# Mutating a minibinder against an Oleiphilus HPt domain

The binder covers a mostly helical surface on an HPt domain-containing protein from unclassified Oleiphilus. Leucine, isoleucine and phenylalanine side chains form a hydrophobic patch there, with charged and polar residues around it. The binder, an 86-residue miniprotein, approaches mainly with its third and fourth helices.

Target sequence: MIDIDALSARLGNNATIVEKILGIFTTQYDSGAPVFESAITSGNTEEIYHLAHSLKGALANMCADEDAAAAAELESAARSGEIPEAHLVSEMEARIRAINEQIHTHLG

Starting binder sequence: SSEEEEEELEELEKFIEALKEGKASKEEILEFLDKLEEAVKDLGKFYLEILRALKEVLREAPDEALPIIAPQIAYFLEMVRDFIRN

This is the structural model for those sequences.
């Protein structure tokens, strides 16, 4: 989950910037389809790596450190040329949905 | 290349320090962010869109807001630095 208080404090309690960052995340990661589904179906571990790497960075930037660690686990497997285990992918997708829900609740 | 990455990281560190010390003008910050945009494109769309949002906030803000905005930009640049290193 995003630590919105920590994120806000780092951004000088500027609600406008915080809300822009949150909106940018949902625009990119709340598309209606699971983030990793296409890359996993195609067996494209390089694409899985890039998706996980980008997601890890986005989550860290929003102070969602536990969720960023989950993305790093997928990133590590994909970097080794492996398709991540299905339960790790399912957990990551559930985390993304929970974060998108958190953002939508925050933005009203 | 790793030499280009090291040079980019060194320049980034120097600019982060300038932001924290209040030594960067609005124009200097916008110029640095313009230069950084090419490198940030390689990090992914999320970082690029945040960078563009920060540039717009800075352009629209009164000059008196710079002491508040500059640390916010420094925080973002630290996240970029840490991401490039990892």
């Amino acid at each position: 989950m995003i630590d919105i208080d920590a994120l806000s404090a780092r951004l000088g309690n500027n609600a406008t910037i915080v809300e822009k960052i949150l909106g940018i995340f949902t625009t990119q990661y709340d598309s209606g389809a699971p983030v990793f589904e296409s890359a996993i179906t195609s067996g494209n571990t390089e694409e899985i790596y890039h998706l996980a790497h980008s997601l890890k960075g986005a989550l860290a930037n929003m102070c969602a450190d536990e969720d960023a660690a989950a993305a790093a686990e997928l990133e590590s497997a994909a970097r080794s040329g492996e398709i991540p285990e299905a339960h790790l992918v399912s957990e990551m997708e559930a985390r993304i949905r929970a974060i998108n829900e958190q953002i939508h609740t925050h933005l009203g | 290349s790793s030499e280009e990455e090291e040079e980019e990281l060194e320049e980034l560190e120097k600019f982060i320090e300038a932001l924290k010390e209040g030594k960067a003008s609005k124009e200097e910050i916008l110029e640095f962010l313009d230069k950084l945009e090419e490198a940030v494109k390689d990090l992914g769309k999320f970082y690029l869109e945040i960078l563009r949002a920060l540039k717009e906030v800075l352009r629209e803000a009164p000059d008196e807001a710079l002491p508040i905005i500059a640390p916010q930009i420094a925080y973002f640049l630290e996240m970029v630095r840490d991401f490039i290193r990892n």

All structures and binding effects here are computed, and none has been tested experimentally. Each step mutates the working design, the best binder so far, and is compared with it.

## Step 1: phenylalanine 83 to methionine

Our model suggests that changing phenylalanine 83 to methionine has little effect on recognition of the target. On helix 4, methionine lies against the target's His53 and Gly57 just as the ring does, so an aromatic group seems unnecessary here. The working design keeps Phe83.

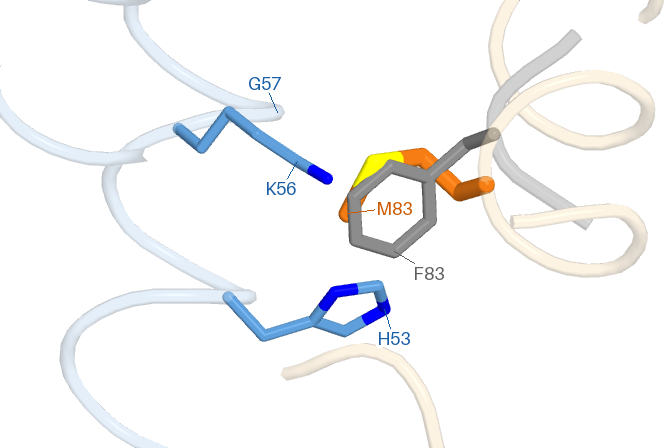
Phenylalanine 83 to methionine near His53 and Gly57, with the old side chain gray, the new one orange and target residues blue. Here and below, any dashes link polar atoms that lie close in one sampled model; the text goes by what most predictions agree on, which may be fewer bonds.

## Step 2: leucine 48 to isoleucine, valine 57 to tyrosine, glutamine 72 to alanine

The predicted interaction gains strength with these mutations, and all three are carried forward. On helix 3, Val57 touches only the target's Ile17, whereas tyrosine also reaches Asn14 and hydrogen-bonds to the backbone of Leu11. Ala72 gives up glutamine's bond to that same target residue, and position 48 makes no steady contact in either form. Tyrosine's longer reach is a plausible cause, but its effect is not isolated.

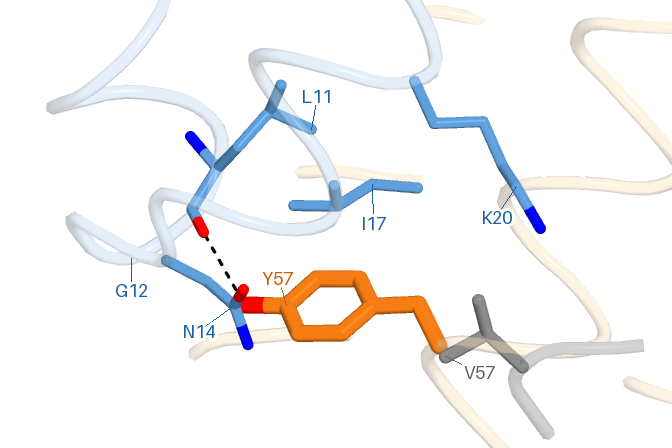
Valine 57 to tyrosine, with target Leu11, Asn14 and Ile17.

## Step 3: phenylalanine 46 to methionine, tyrosine 57 to glutamine, phenylalanine 76 to glutamine

This variant is thought to be far less able to bind, and is discarded. No reliable bound arrangement emerges. In the working design, Phe46 rests on the target's Ile24, Phe25, Ala58, Asn61 and Met62, and Phe76 on Leu11, Ile21 and Asn61. Removing these rings along with Tyr57 probably strips away too much nonpolar surface.

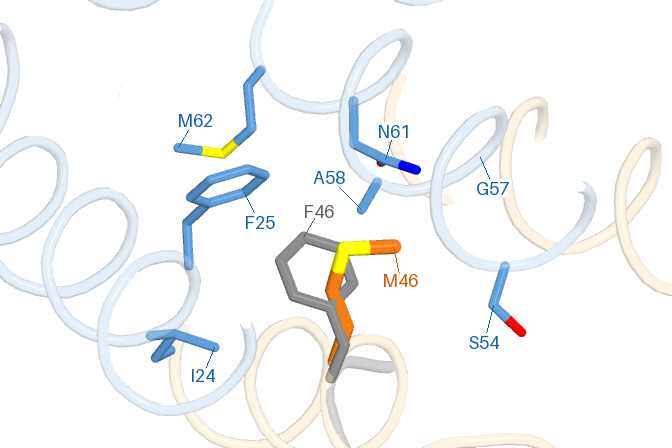
Phenylalanine 46 to methionine, laid onto the earlier pose near target Ile24, Phe25 and Met62.

## Step 4: tyrosine 75 to histidine

The model indicates that changing tyrosine 75 to histidine leaves recognition about the same. On helix 4, tyrosine lies against the target's Arg10 and hydrogen-bonds to it. Histidine bonds to that residue's backbone and also touches Leu11, which may offset polar contacts lost elsewhere. Tyr75 stays.

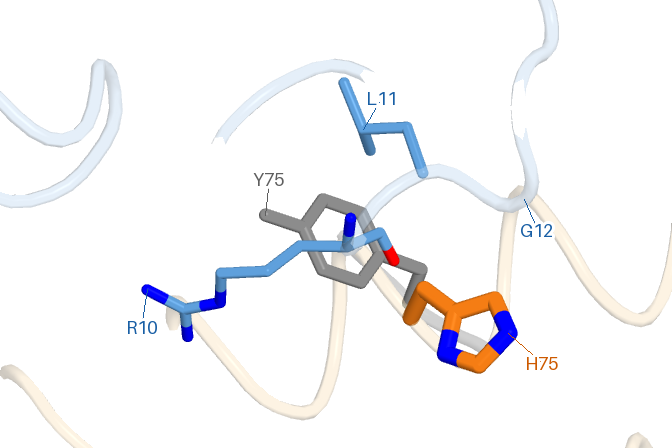
Tyrosine 75 to histidine near target Arg10 and Leu11, with the old binder laid onto the new pose.

## Step 5: leucine 43 to tyrosine, phenylalanine 46 to isoleucine, tyrosine 57 to leucine

The modeled interaction loses a great deal of strength, and the mutations are dropped. Ile46 retains the target's Phe25 and Ala58 and meets Gln28, but loses Ile24, Asn61 and Met62. Leu57 holds only Ile17. The backbone of Tyr43 gains a hydrogen bond to target Ser54, apparently too little to offset the thinner packing.

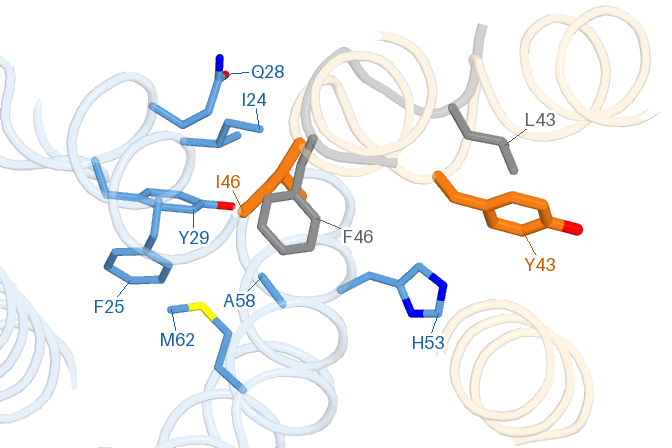
Phenylalanine 46 to isoleucine and leucine 43 to tyrosine, with target Ile24, Phe25, Gln28 and Ala58.

## Step 6: asparagine 86 to phenylalanine

Changing asparagine 86 to phenylalanine is expected to leave the binder about as able to bind. The terminal asparagine only grazes the target's His53 and Lys56, and the ring finds no stable partner, although the binder shifts position. The working design is unchanged.

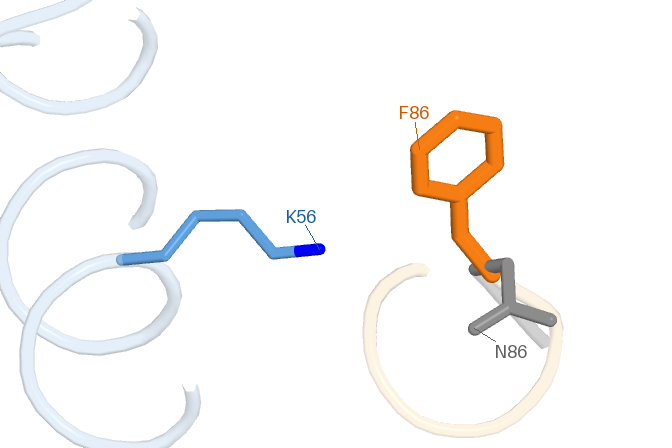
Asparagine 86 to phenylalanine near target Lys56, with the old binder laid onto the new pose.

## Step 7: phenylalanine 46 to leucine, isoleucine 50 to leucine, tyrosine 57 to glutamine

Our model suggests that this combination severely hinders recognition, and it is not kept. The variant cannot be placed on the target with confidence. All three mutations alter the contact face of helix 3, including Ile50, which normally sits on the target's Ile21 and Ile24. Their separate costs are unknown.

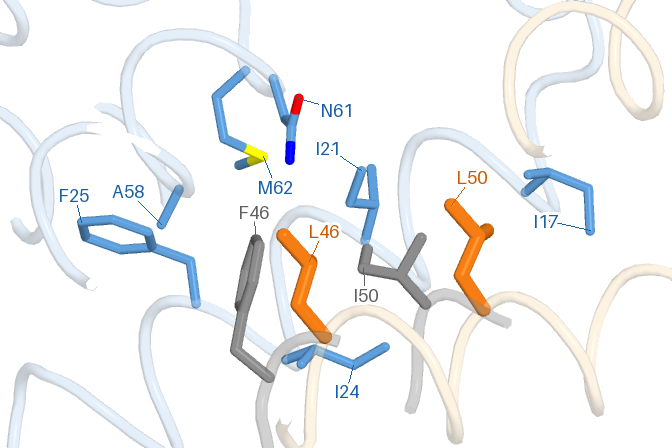
Phenylalanine 46 to leucine and isoleucine 50 to leucine, with target Ile21, Ile24 and Phe25.

## Step 8: tyrosine 57 to alanine, phenylalanine 83 to histidine

The predicted interaction weakens relative to the working design, which is retained. Ala57 still touches the target's Ile17 but loses Asn14 and the bond to the Leu11 backbone. His83 stays on target His53, adding a hydrogen bond through its own backbone, but leaves Ser54. The result fits a useful role for Tyr57, though either mutation could contribute.

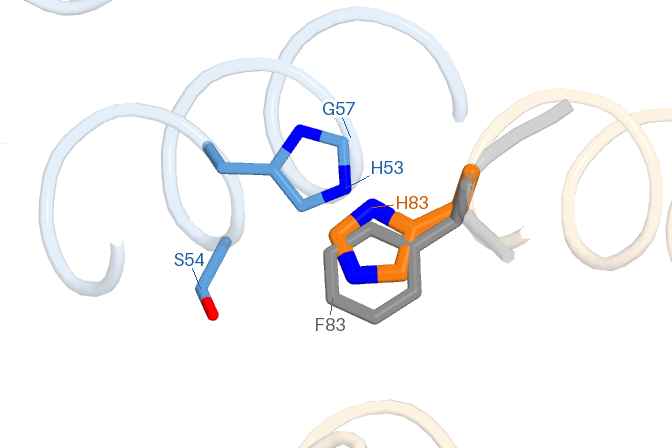
Phenylalanine 83 to histidine, with target His53 and Ser54.

## Step 9: leucine 54 to glutamate, phenylalanine 83 to leucine

This pair is thought to leave the binder much less able to bind, and is set aside. The model finds no dependable complex. Leu54 only brushes the target's Ile17, but a charge beside that nonpolar residue may be costly or may disturb the binder's own packing. Replacing Phe83, which rests on target His53 and Ser54, could also matter.

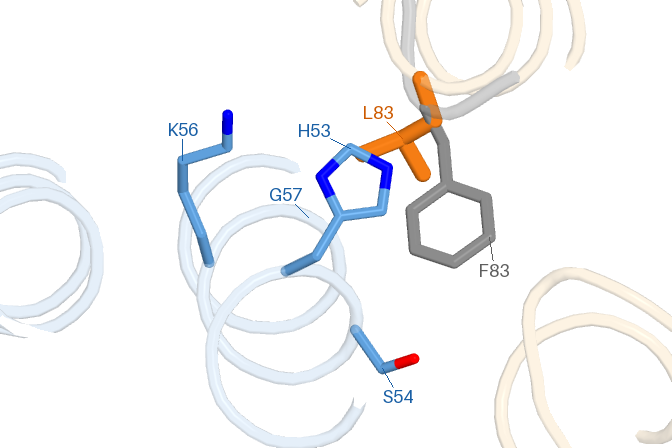
Phenylalanine 83 to leucine, with target His53, Ser54 and Gly57.

## Step 10: alanine 53 to methionine

The model indicates that changing alanine 53 to methionine enhances recognition, and Met53 joins the working design. From helix 3, alanine reaches only the target's Lys20, while methionine extends to Ile21 as well. The added hydrophobic contact seems to outweigh losing binder Glu56's salt bridge to Lys20 and binder Tyr47's hydrogen bond to Asn61.

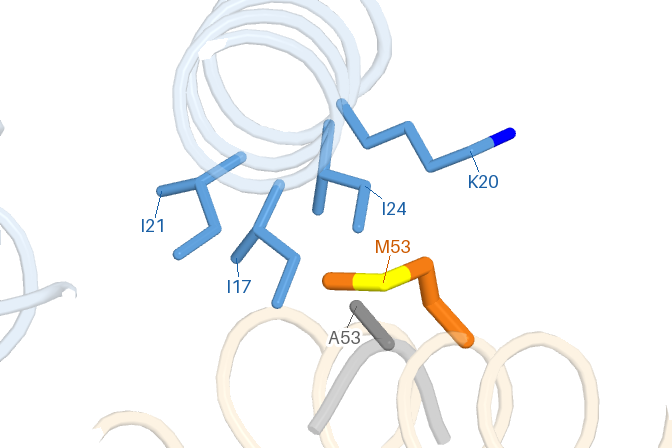
Alanine 53 to methionine, with target Lys20, Ile21 and Ile24.

## Step 11: lysine 45 to alanine, tyrosine 47 to proline

The computed interaction loses strength, so neither mutation is kept. Position 45 skims the target's Gln28 either way. Tyr47 lies on target Gly57 and hydrogen-bonds to its backbone, whereas proline makes no lasting contact. Neighboring Phe46 also loses its contacts with Gln28 and Asn61, so proline may be unsettling this end of helix 3.

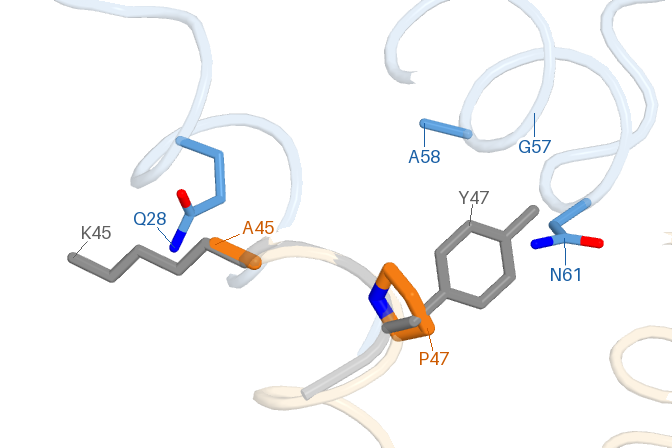
Tyrosine 47 to proline and lysine 45 to alanine, with target Gln28, Gly57 and Asn61.

## Step 12: phenylalanine 46 to leucine

Changing phenylalanine 46 to leucine is predicted to leave the binder roughly as able to bind. Leucine keeps the target's Ile24, Phe25 and Ala58 but loses Gln28, Asn61 and Met62. New hydrogen bonds from binder Tyr47 to Ala58 and Asn61 may compensate. Phe46 stays, but this mutation alone seems unlikely to explain step 7.

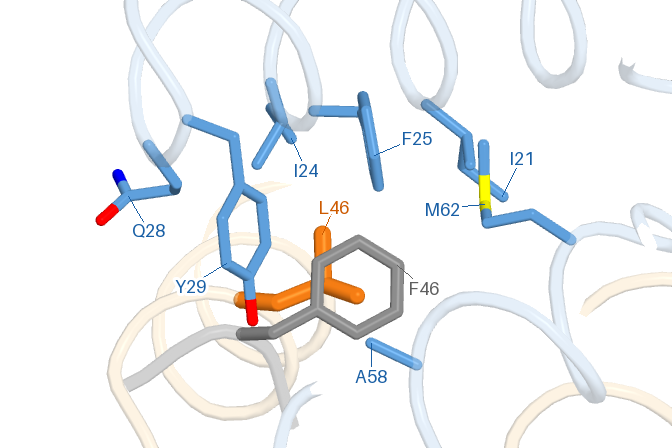
Phenylalanine 46 to leucine, with target Ile24, Phe25, Ala58 and Met62.

## Step 13: phenylalanine 46 to histidine, phenylalanine 83 to tyrosine, asparagine 86 to lysine

Our model suggests that these mutations greatly hinder recognition, and they are discarded. The binder docks differently, with His46 away from the hydrophobic patch and bonded to the backbone of target Arg10 and Gly12. Tyr83 and Lys86 have no steady partners. A polar ring may be a poor match for the site Phe46 occupies.

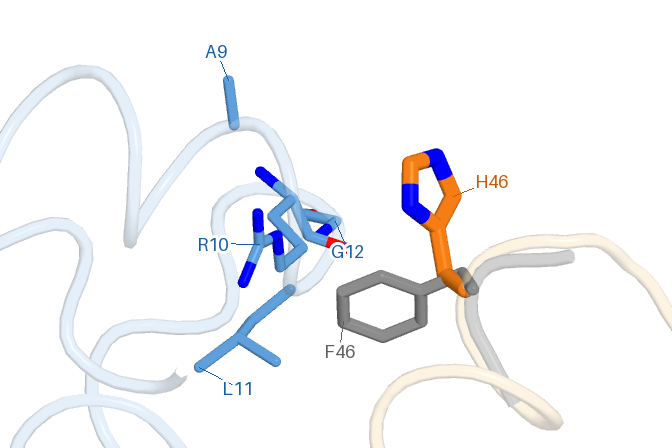
Phenylalanine 46 to histidine near target Arg10, Leu11 and Gly12, with the old binder laid onto the new pose.

## Step 14: glutamate 49 to tryptophan

With glutamate 49 changed to tryptophan, the modeled interaction loses strength, and Glu49 stays. Both side chains rest on the target's Ile24, so the bulky ring gains no new partner. Binder Phe46 loses its backbone bond to Gln28 while Tyr47 gains a bond to Asn61, an exchange that does not clearly explain the decline.

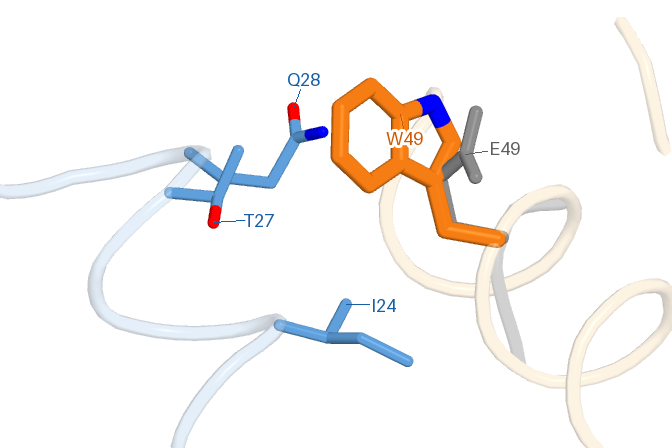
Glutamate 49 to tryptophan, with target Ile24, Thr27 and Gln28.

## Step 15: lysine 45 to serine, methionine 53 to tryptophan

This variant is expected to bind about as well as the working design, and is not adopted. Ser45 hydrogen-bonds to the target's Gln28. Trp53 keeps Lys20 but trades Ile21 for Thr16 and Ile17, so the larger side chain appears mainly to relocate the packing.

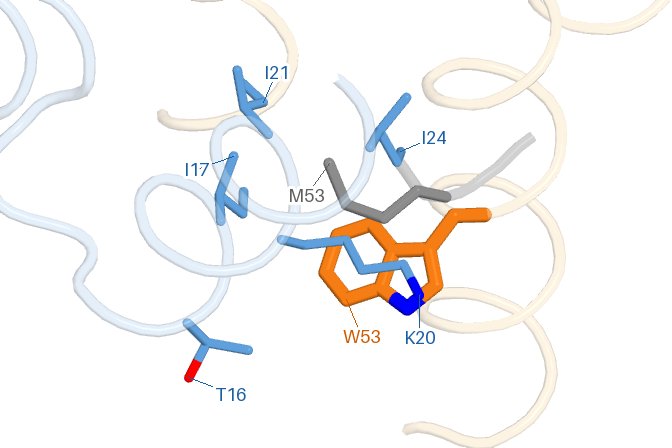
Methionine 53 to tryptophan, with target Thr16, Ile17, Lys20 and Ile21.

## Step 16: leucine 43 to methionine

The model indicates that changing leucine 43 to methionine greatly enhances recognition, and it is carried forward. On helix 2, leucine only grazes the target's Ser54, whereas the backbone of Met43 hydrogen-bonds to it. Binder Tyr47 gains bonds to Asn61 and the Ala58 backbone, and Pro71 meets Gly12, although Phe46 loses Gln28 and Asn61. Methionine may act indirectly by reseating the binder, since the contacts do not fully account for so large a gain.

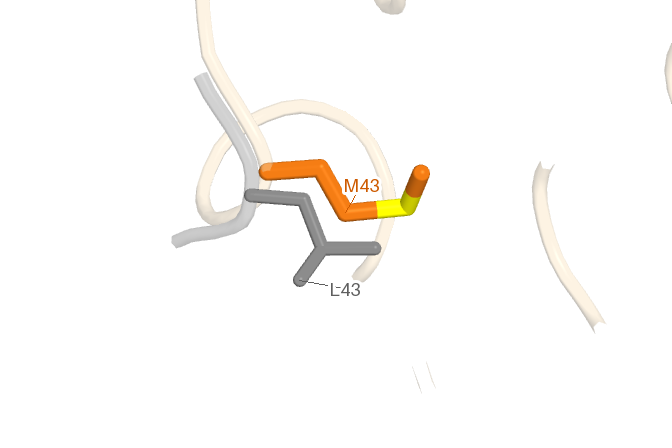
Leucine 43 to methionine, with no target residue close enough to be drawn.

## Step 17: tyrosine 75 to histidine

In this background, changing tyrosine 75 to histidine is predicted to weaken the interaction, so Tyr75 remains. Histidine keeps the packing on target Arg10 and Leu11 and the bond to the Asn61 backbone, but no longer hydrogen-bonds to Arg10. Binder Tyr47 also loses its bond to Asn61. In step 4 histidine did bond to Arg10, which may explain why it was tolerated there.

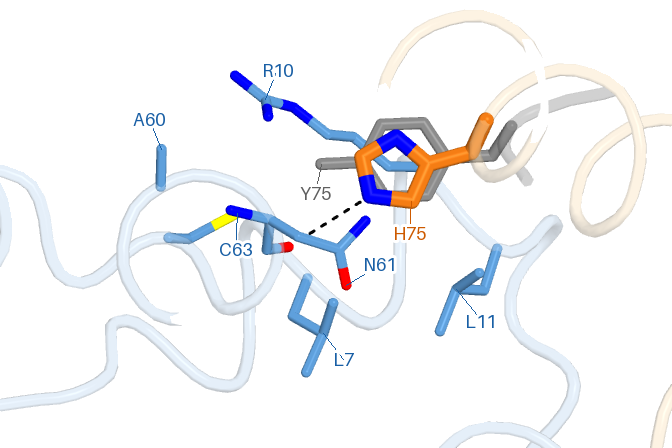
Tyrosine 75 to histidine, with target Arg10, Leu11 and Asn61.

## Step 18: phenylalanine 46 to histidine, glutamate 49 to asparagine

These mutations are thought to leave the binder far less able to bind, and are dropped. The binder again docks differently. Both positions leave the target's Ile24, with His46 bonding to the backbone of Ala9 and Arg10, and Asn49 to that of Arg10. Histidine 46 is shared with step 13, which implicates it without isolating it.

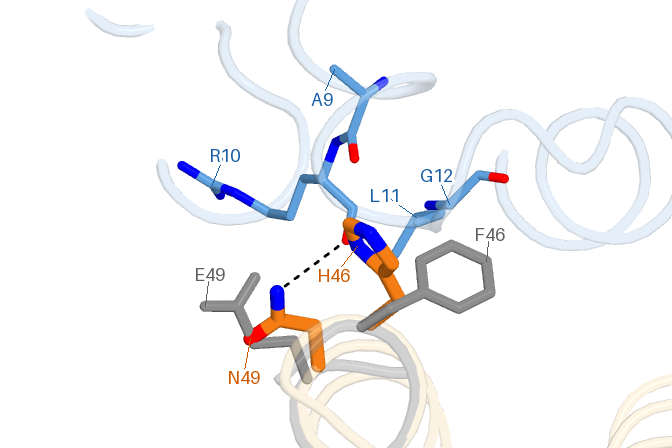
Phenylalanine 46 to histidine and glutamate 49 to asparagine near target Ala9 through Gly12, with the old binder laid onto the new pose.

## Step 19: lysine 45 to glycine, isoleucine 68 to glutamine

Our model suggests that this pair enhances recognition, and both mutations are kept. Gly45 retains only a glancing contact with the target's Gln28, where lysine packs, and position 68 on helix 4 skims Asn14 before and after. The contacts do not explain the gain.

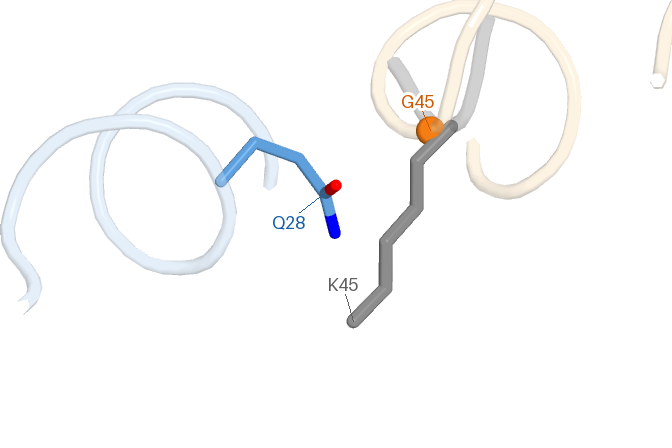
Lysine 45 to glycine, with target Gln28.

## What the predictions favor

The best design combines the mutations from steps 2, 10, 16 and 19. It has a confidently modeled interface and is predicted to bind far better than the starting binder.

Final binder sequence: SSEEEEEELEELEKFIEALKEGKASKEEILEFLDKLEEAVKDMGGFYIEILRMLKEYLREAPDEALPQIAPAIAYFLEMVRDFIRN

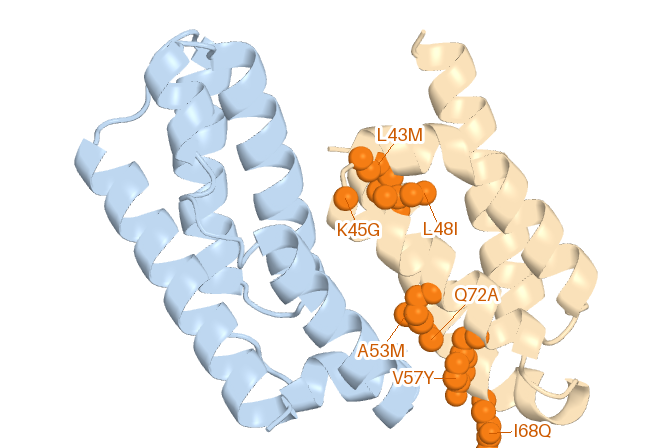
The final complex, with the target pale blue, the binder pale orange and side chains that differ from the start as orange spheres.

The predictions favor a hydrophobic face on helix 3. Binder position 46 suits phenylalanine, or leucine in the background tested, against the target's Ile24, Phe25 and Ala58. Ile50 and a long nonpolar residue at 53 cover target Ile21 and Ile24, while Leu54 and Tyr57 cover Ile17.

Around this patch, the models favor tyrosines that can hydrogen-bond: Tyr47 to the target's Gly57, Ala58 and Asn61, and Tyr75 to Arg10 and Asn61. Methionine at 43 brings the largest single gain, and position 83 accepts phenylalanine or methionine against target His53.

Extra bulk brings no predicted benefit at 86 and is unfavorable at 49. The models also argue against histidine at 46, proline at 47, a charge at 54 and removing several aromatic contacts at once, although these warnings all rest on combined mutations.